Student: A helical phenylalanine on the target, ferredoxin:thioredoxin reductase, sits among the aromatic side chains of a 70-residue minibinder.

The target is: MRKMRVAKEDVLKLYQRLDDEAEASGYHLNPDIEFTKELIRGLLTNEQRYGYWACPCRLASGAREEDLDIVCPCDYRDPDLTEYDQCYCALYVSEKVVRGEKTTDSIPERRGGAPERPKGKASSKTLPELPLPVWRCRVCGYLCARETPPEVCPICKARRERFEKFI

The starting binder is: QSRKERTEKFYIKQAIYNYKMYVSMTSEKAKQELYEIARMFASFVSEENFLKYFPEFKDDLEFFYDPNFR

Predicted structure:
């Protein structure tokens, strides 16, 4: 049985794709290019291992349905960016880090309690009842009002499993 | 302290966290993955700086840096 391999060309291609997608969606990859490429190598290794982009800095279970919260971009990216200016891996960083105003650091693992919306039902307000639920793509932020999320995000091509009920 | 030092400490903290999990695991698959993650992070910091920042790990450096460690 051959060992899994990740070509340097594939790492560079994915780096360029992810960087473009991040900037288009208001996110930033870590400006330390060599470190970021190694994280991307980890994503490709996990894709070969499991068939999905399990977080390169966490131990994956190998069962997609058990790892959905850590499929990159993970469920913890946005709260960690808000609180610490970086995700757990430091693959995604805030503009402050890009500008050199803050450095990456070790941050607490948010995963231990399963991801939940903050108390107060984050998107819930005294809004009128809507005729359709609103869904948000967790990858790029695309919003749509449909009975169910689309099979594929029309903006970033993320699959339905990456959508969350927004309202 | 410098931005380089803070970034290097981040890498080593991640390496150490994965090393500690590696020590605690019995699954060969889990240990192999943790080994890979820990050494990936350590690869961005010299052995000298690792020991400078975290001298308490002086007896564990072969895990992170010995190319023949299993």

Tutor: That is target Phe35, which meets the binder's first and second helices. Every structure and effect on binding here is computed, not measured. Each variant carries replacements in the binder and is compared with its parent, the best design so far.

Student: Consider Y11F. Does it raise, lower or preserve binding?

Tutor: It lowers predicted binding sharply. Binder Tyr11, on the first helix, rests against target Phe35 and hydrogen-bonds to Asp32. Phenylalanine keeps the ring, yet the variant has no reliable placement, which suggests that the hydroxyl's bond matters.

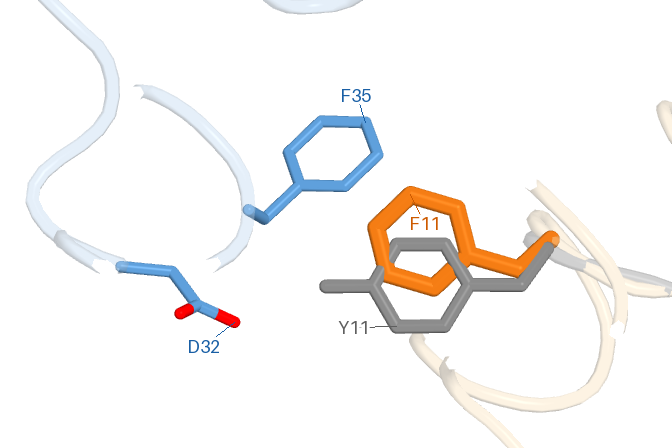
Y11F overlaid on the parent's pose, with the old side chain gray, the new one orange, and target Asp32 and Phe35 blue. The close-ups each come from a single predicted structure, whose polar contacts are dashed; the text goes by what most predictions agree on, which may be fewer bonds.

Student: Does R3K with E36I favour binding or disfavour it?

Tutor: The prediction strongly disfavours it. Binder Arg3 hydrogen-bonds to the target's Gly100 backbone and touches Thr103, while binder Glu36, on the second helix, forms a salt bridge with target Arg49. Lysine is shorter and isoleucine uncharged, so either could account for the uncertain docking.

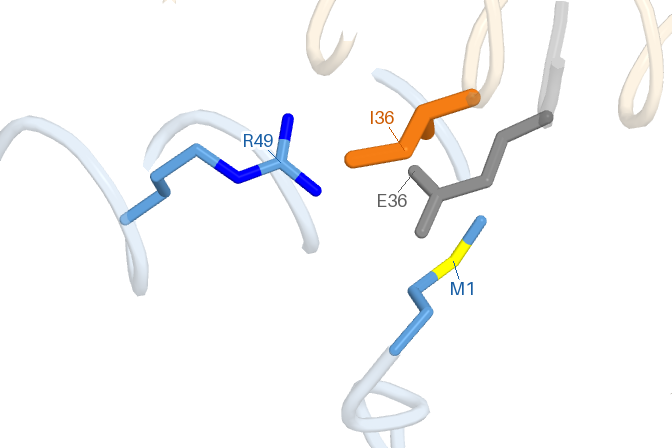
E36I, with target Met1 and Arg49.

Student: Does the F41L variant hold onto the target as well as before?

Tutor: No, it is predicted to hold far less well. Binder Phe41, on the second helix, lies against target Phe35 and Cys57. Leucine yields no dependable complex, so hydrophobicity alone seems insufficient without the broad, flat ring.

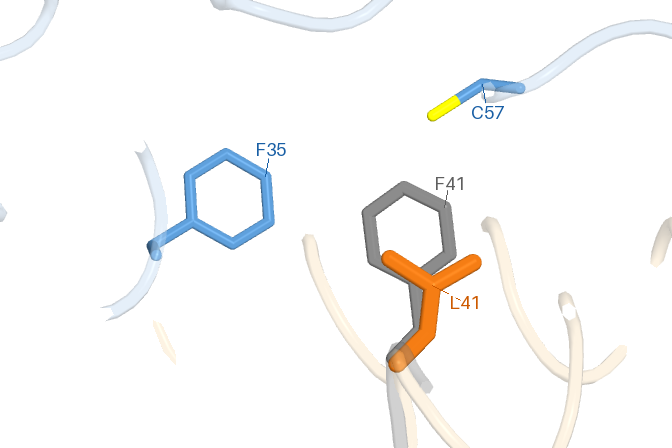
F41L, with target Phe35 and Cys57.

Student: Up, down or flat: binding after E33N and I37V?

Tutor: Far down, as modelled, with no settled pose. Binder Glu33 hydrogen-bonds to target Tyr50 and lies along Arg49 and Leu59, and binder Ile37 covers target Cys57. Both replacements shorten the side chain, perhaps leaving those partners out of reach.

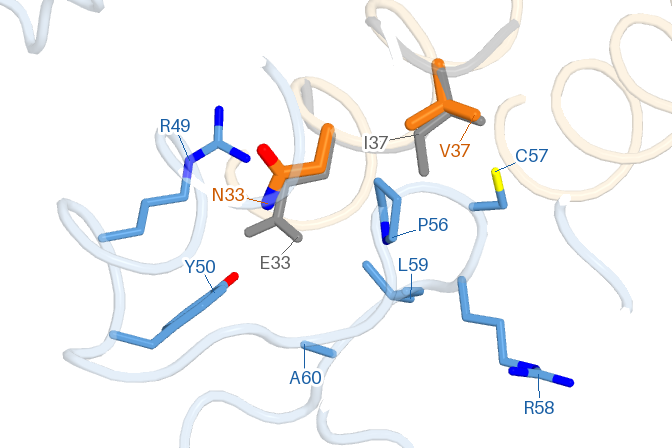
E33N and I37V on the parent's pose, with target Arg49, Tyr50, Cys57 and Leu59.

Student: Does the variant with Y17F and F44H gain or lose affinity?

Tutor: It loses a great deal of predicted affinity. Binder Tyr17 only grazes target Tyr88, whereas binder Phe44 sits against target Glu34, Phe35 and Glu38. The more polar histidine is the likelier cause, but the replacements come together and their new contacts are uncertain.

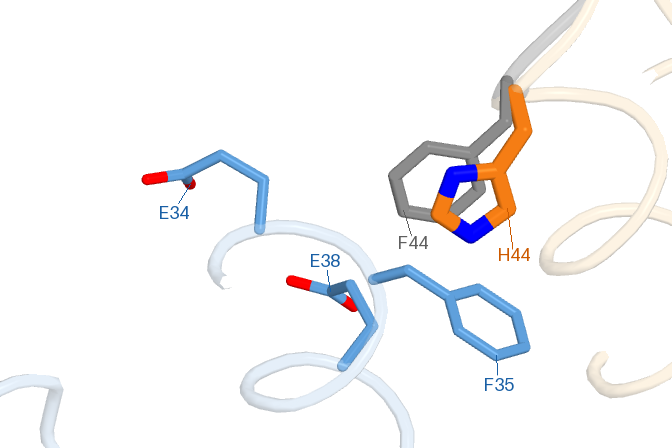
F44H on the parent's pose, with target Glu34, Phe35 and Glu38.

Student: Consider R6Q with L34H. Is binding raised, lowered or preserved?

Tutor: Greatly lowered, in the prediction. Binder Arg6 leans on target Thr103, and binder Leu34 brushes target Leu59. A polar histidine may suit that leucine poorly, though without a trustworthy pose these modest contacts hardly explain so large a loss.

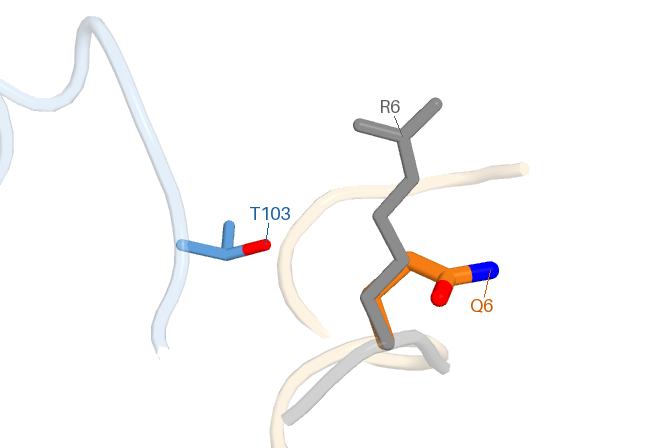
R6Q, with target Thr103.

Student: Does F44N favour binding or disfavour it?

Tutor: It heavily disfavours computed binding, and the binder finds no clear placement. Small, polar asparagine probably cannot replace the ring that covers target Phe35 and packs against Glu34 and Glu38. This time the loss belongs to position 44 alone.

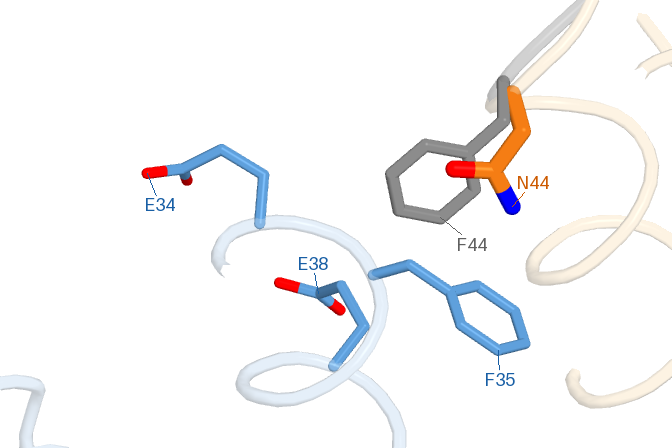
F44N on the parent's pose, with target Glu34, Phe35 and Glu38.

Student: With E36Q and M40L, does the binder hold on as well?

Tutor: No, its expected hold is much weaker. Glutamine removes the charge that binder Glu36 offers target Arg49, and branched leucine may fit against target Glu38 less readily than the binder's flexible Met40. The docking is unresolved, and either could be responsible.

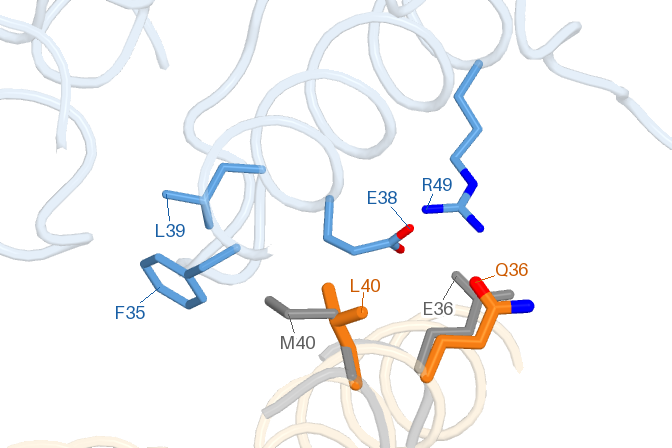
E36Q and M40L on the parent's pose, with target Phe35, Glu38, Leu39 and Arg49.

Student: Up, down or flat after Y11F with E36N?

Tutor: Predicted binding is far down, again with no credible pose. The binder gives up the hydroxyl facing target Asp32 and the charge facing target Arg49. Since Y11F alone is already so costly, this says little about E36N.

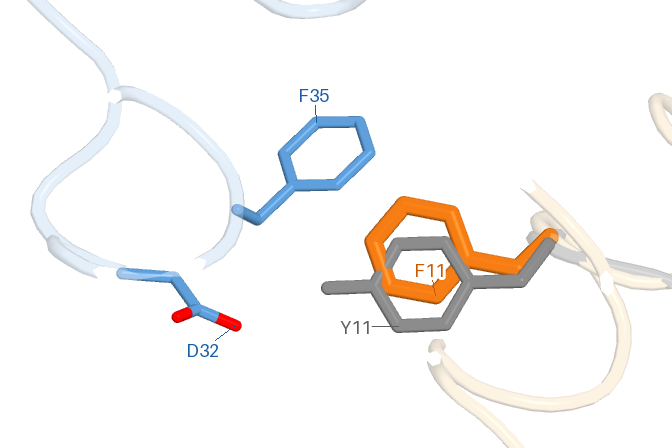
Y11F on the parent's pose, with target Asp32 and Phe35.

Student: Do K13H and N18F together gain or lose affinity?

Tutor: They lose it, by a wide computed margin. Binder Lys13 forms a salt bridge with target Asp105 and touches Ser106, while binder Asn18 skims target Cys57. Mostly neutral histidine may forfeit the bridge, or phenylalanine may crowd the cysteine's loop; no reliable structure distinguishes these possibilities.

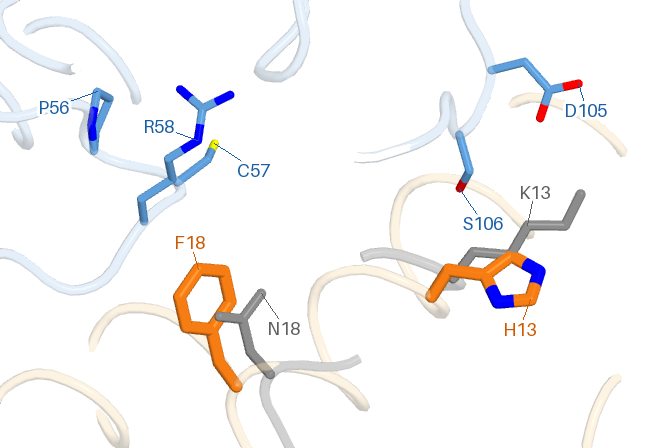
K13H and N18F, with target Cys57, Asp105 and Ser106.

Student: Consider R6N. What happens to binding?

Tutor: It rises in the prediction, and this variant replaces the starting design as parent. Binder Asn6, early in the first helix, rests on target Thr103 just as arginine does, so the contacts leave the gain unexplained.

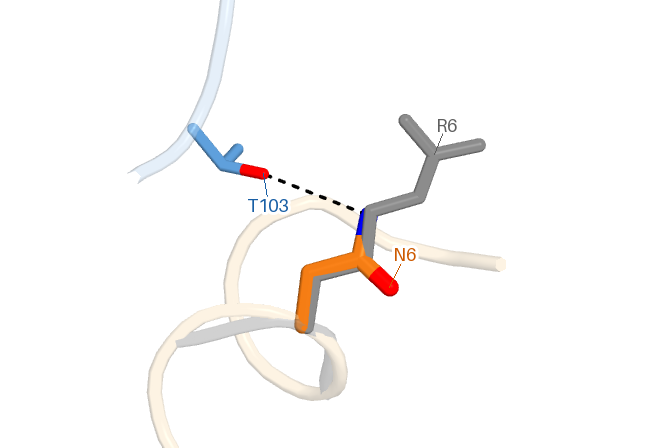
R6N, with target Thr103.

Student: Does R3M with Q14H favour binding or disfavour it?

Tutor: It favours modelled binding, and both replacements carry forward. In this parent, binder Arg3 touches target Thr103; methionine packs against Gly100 too. Binder Gln14 hydrogen-bonds to target Ser106, whereas histidine lies against target Tyr88 and bonds to its backbone. Binder Phe10 meanwhile loses touch with target Ser106. A ring that both packs and hydrogen-bonds plausibly suits the target's Tyr88 loop, but neither replacement can take sole credit.

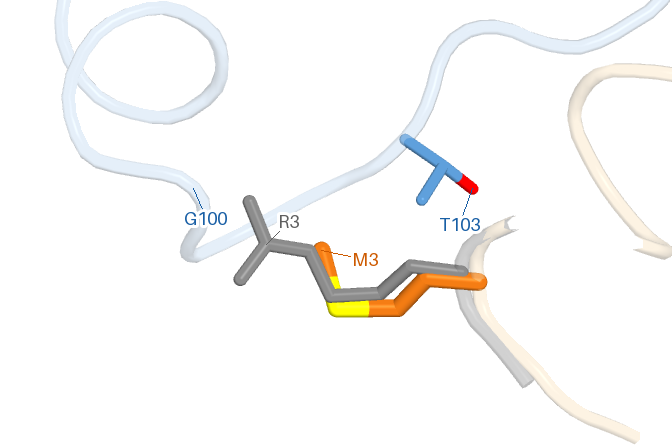
R3M, with target Gly100 and Thr103.

Student: Does the variant with Y11N and K13Q hold on as well as this parent?

Tutor: No, it is predicted to hold less well. Binder Asn11 loses the hydrogen bond to target Asp32 and scarcely reaches Phe35, while binder Gln13 keeps lysine's contact with target Ser106. That points toward the shortening at position 11, without isolating it.

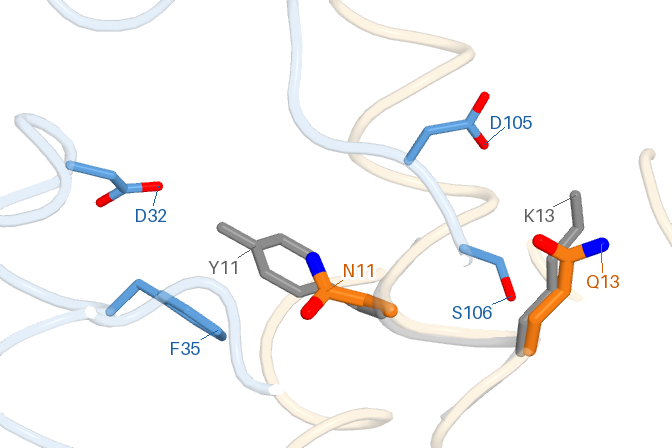
Y11N and K13Q, with target Asp32, Phe35, Asp105 and Ser106.

Student: Up, down or flat: binding after N6R and F57Y?

Tutor: Up, as computed, making this the parent. Binder Asn6 by now only grazes target Thr103 and Thr104, and the restored arginine packs against Thr103 and Asp105. Binder Thr7 also gains a hydrogen bond to target Thr103, and binder Met21 settles on target Leu59. Binder position 57, in a loop, makes no lasting target contact with either ring. Arginine may fit better alongside the binder's Met3 and His14, or the tyrosine may act indirectly.

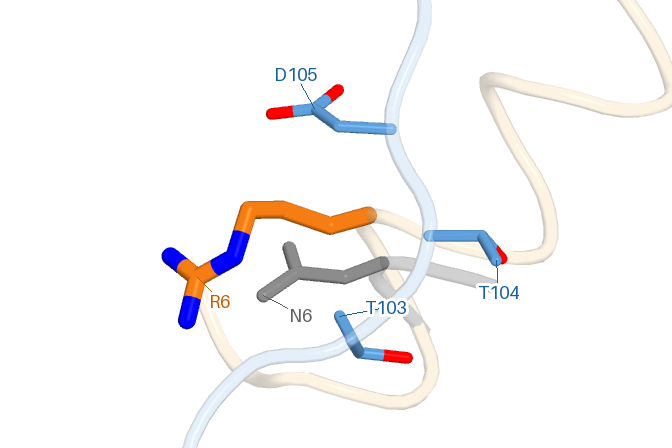
N6R, with target Thr103, Thr104 and Asp105.

Student: Explain whether F44W gains or loses affinity against the parent.

Tutor: It loses much of its predicted affinity. Tryptophan meets target Glu34, Phe35 and Glu38 just as phenylalanine does, so the contacts offer no explanation. Taken with the histidine and asparagine variants, it suggests a preference for phenylalanine's particular size and nonpolar character.

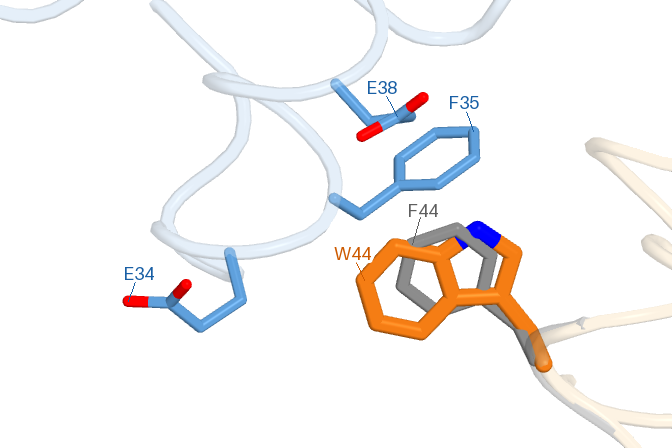
F44W, with target Glu34, Phe35 and Glu38.

Student: Consider E33D with F41V. Does that raise, lower or preserve binding?

Tutor: It lowers expected binding steeply, leaving no convincing pose. Binder Glu33 now has a salt bridge to target Arg49 besides its Tyr50 and Leu59 contacts; aspartate keeps the charge with less reach. Valine removes the ring against target Phe35 and Cys57, which, judging from F41L, might be damaging enough alone.

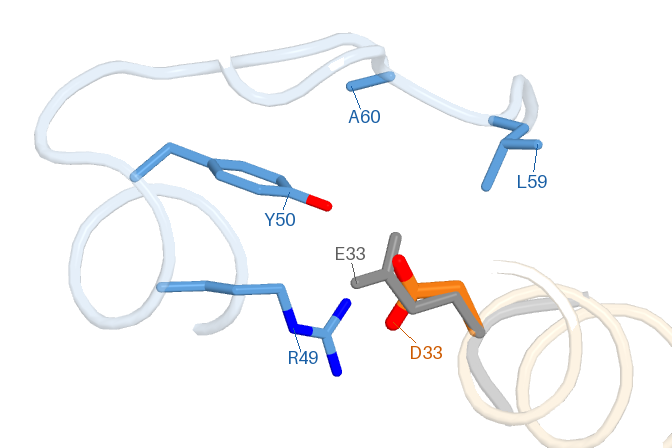
E33D on the parent's pose, with target Arg49, Tyr50, Leu59 and Ala60.

Student: Do F10L and A30I favour binding or disfavour it?

Tutor: They strongly disfavour it in the prediction, and the binder's placement becomes doubtful. Binder Phe10 nestles among target Phe35, Cys89, Ala90 and the stretch from Thr104 to Ser106, while binder Ala30 sits against target Leu59. Leucine may underfill the first space, and isoleucine may overfill the second.

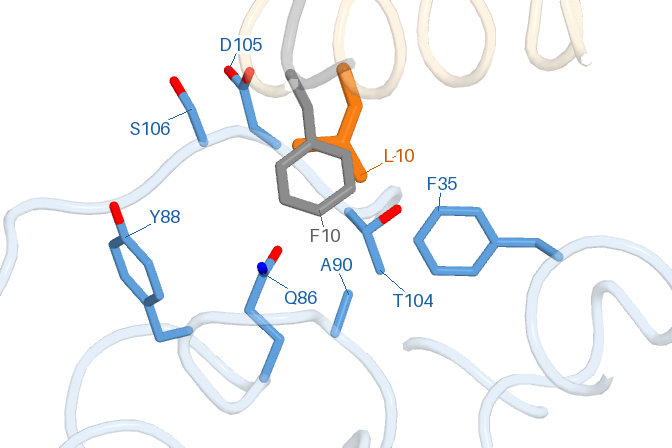
F10L, with target Phe35, Ala90, Thr104, Asp105 and Ser106.

Student: Does the Y11R variant still hold on as well?

Tutor: Yes, about as well by prediction, though the parent keeps tyrosine. Binder Arg11 forms a salt bridge with target Asp32 and still lies against Phe35. Elsewhere, binder Phe10 slips off target Phe35, and binder Lys13 off target Ser106. Arginine apparently does both of tyrosine's jobs, whereas phenylalanine lacks the donor and asparagine the reach.

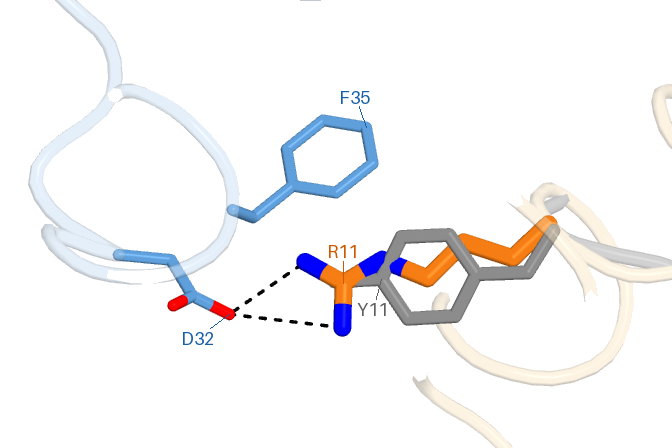
Y11R, with target Asp32 and Phe35.

Student: Is affinity gained or lost with K29Y and A30W?

Tutor: Computed affinity falls a long way, with no well-defined complex. Binder Lys29 only brushes target Tyr50, and binder Ala30 rests its methyl group on target Leu59. Tryptophan could be too bulky there, as isoleucine may be, but neither is tested alone.

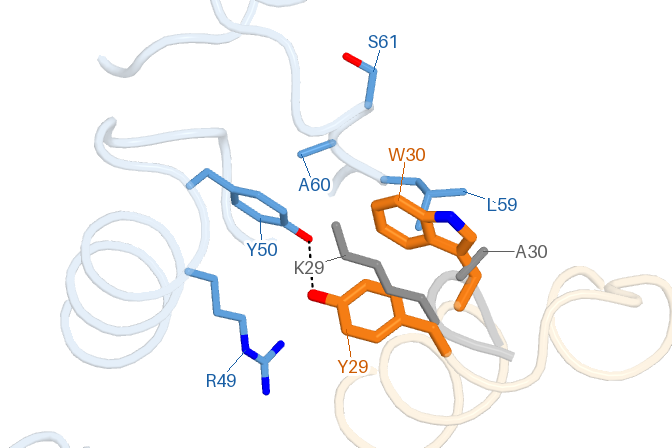
K29Y and A30W, with target Arg49, Tyr50 and Leu59.

Student: Which design comes out best overall?

Tutor: The one carrying R3M, Q14H and F57Y, with position 6 back at arginine. Its predicted binding is far better than the starting design's, and its interface is modelled with confidence.

Its sequence is: QSMKERTEKFYIKHAIYNYKMYVSMTSEKAKQELYEIARMFASFVSEENFLKYFPEYKDDLEFFYDPNFR

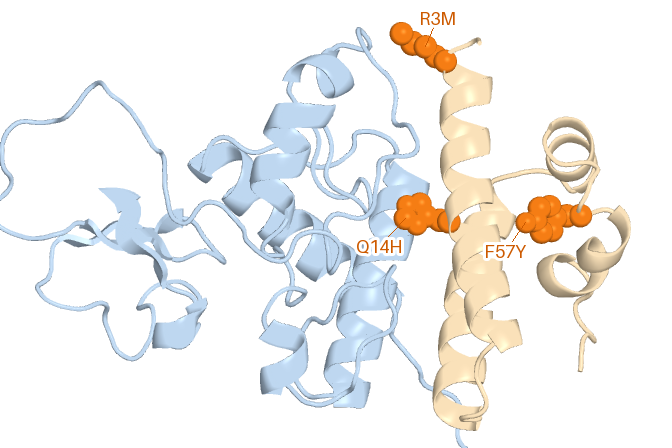
The whole final complex, with the target pale blue, the binder pale orange, and side chains that differ from the start as orange spheres.

Student: What does this target want from a binder?

Tutor: The predictions favour an aromatic cluster around target Phe35, built from binder Phe10, Tyr11, Phe41 and Phe44. Single replacements give the clearest lessons: phenylalanine is preferred at 41 and 44, and position 11 seems to need a side chain long enough to pack while donating a hydrogen bond to target Asp32, as tyrosine and arginine do.

The rest is less certain because it comes largely from paired replacements. On the binder's second helix, the predictions favour glutamates at 33 and 36 facing target Arg49, a small residue at 30 beside target Leu59, and hydrophobic packing from binder Ile37 and Met40. On the first, they favour Met3 and Arg6 along the target's Thr103 loop and His14 against target Tyr88, in a binder that also carries Tyr57.

They argue against stripping the donor from position 11, shrinking the side chain at 41, or making 44 larger or more polar. More tentatively, they discourage losing the ring at 10, neutralising or shortening the glutamates, and adding bulk at 30.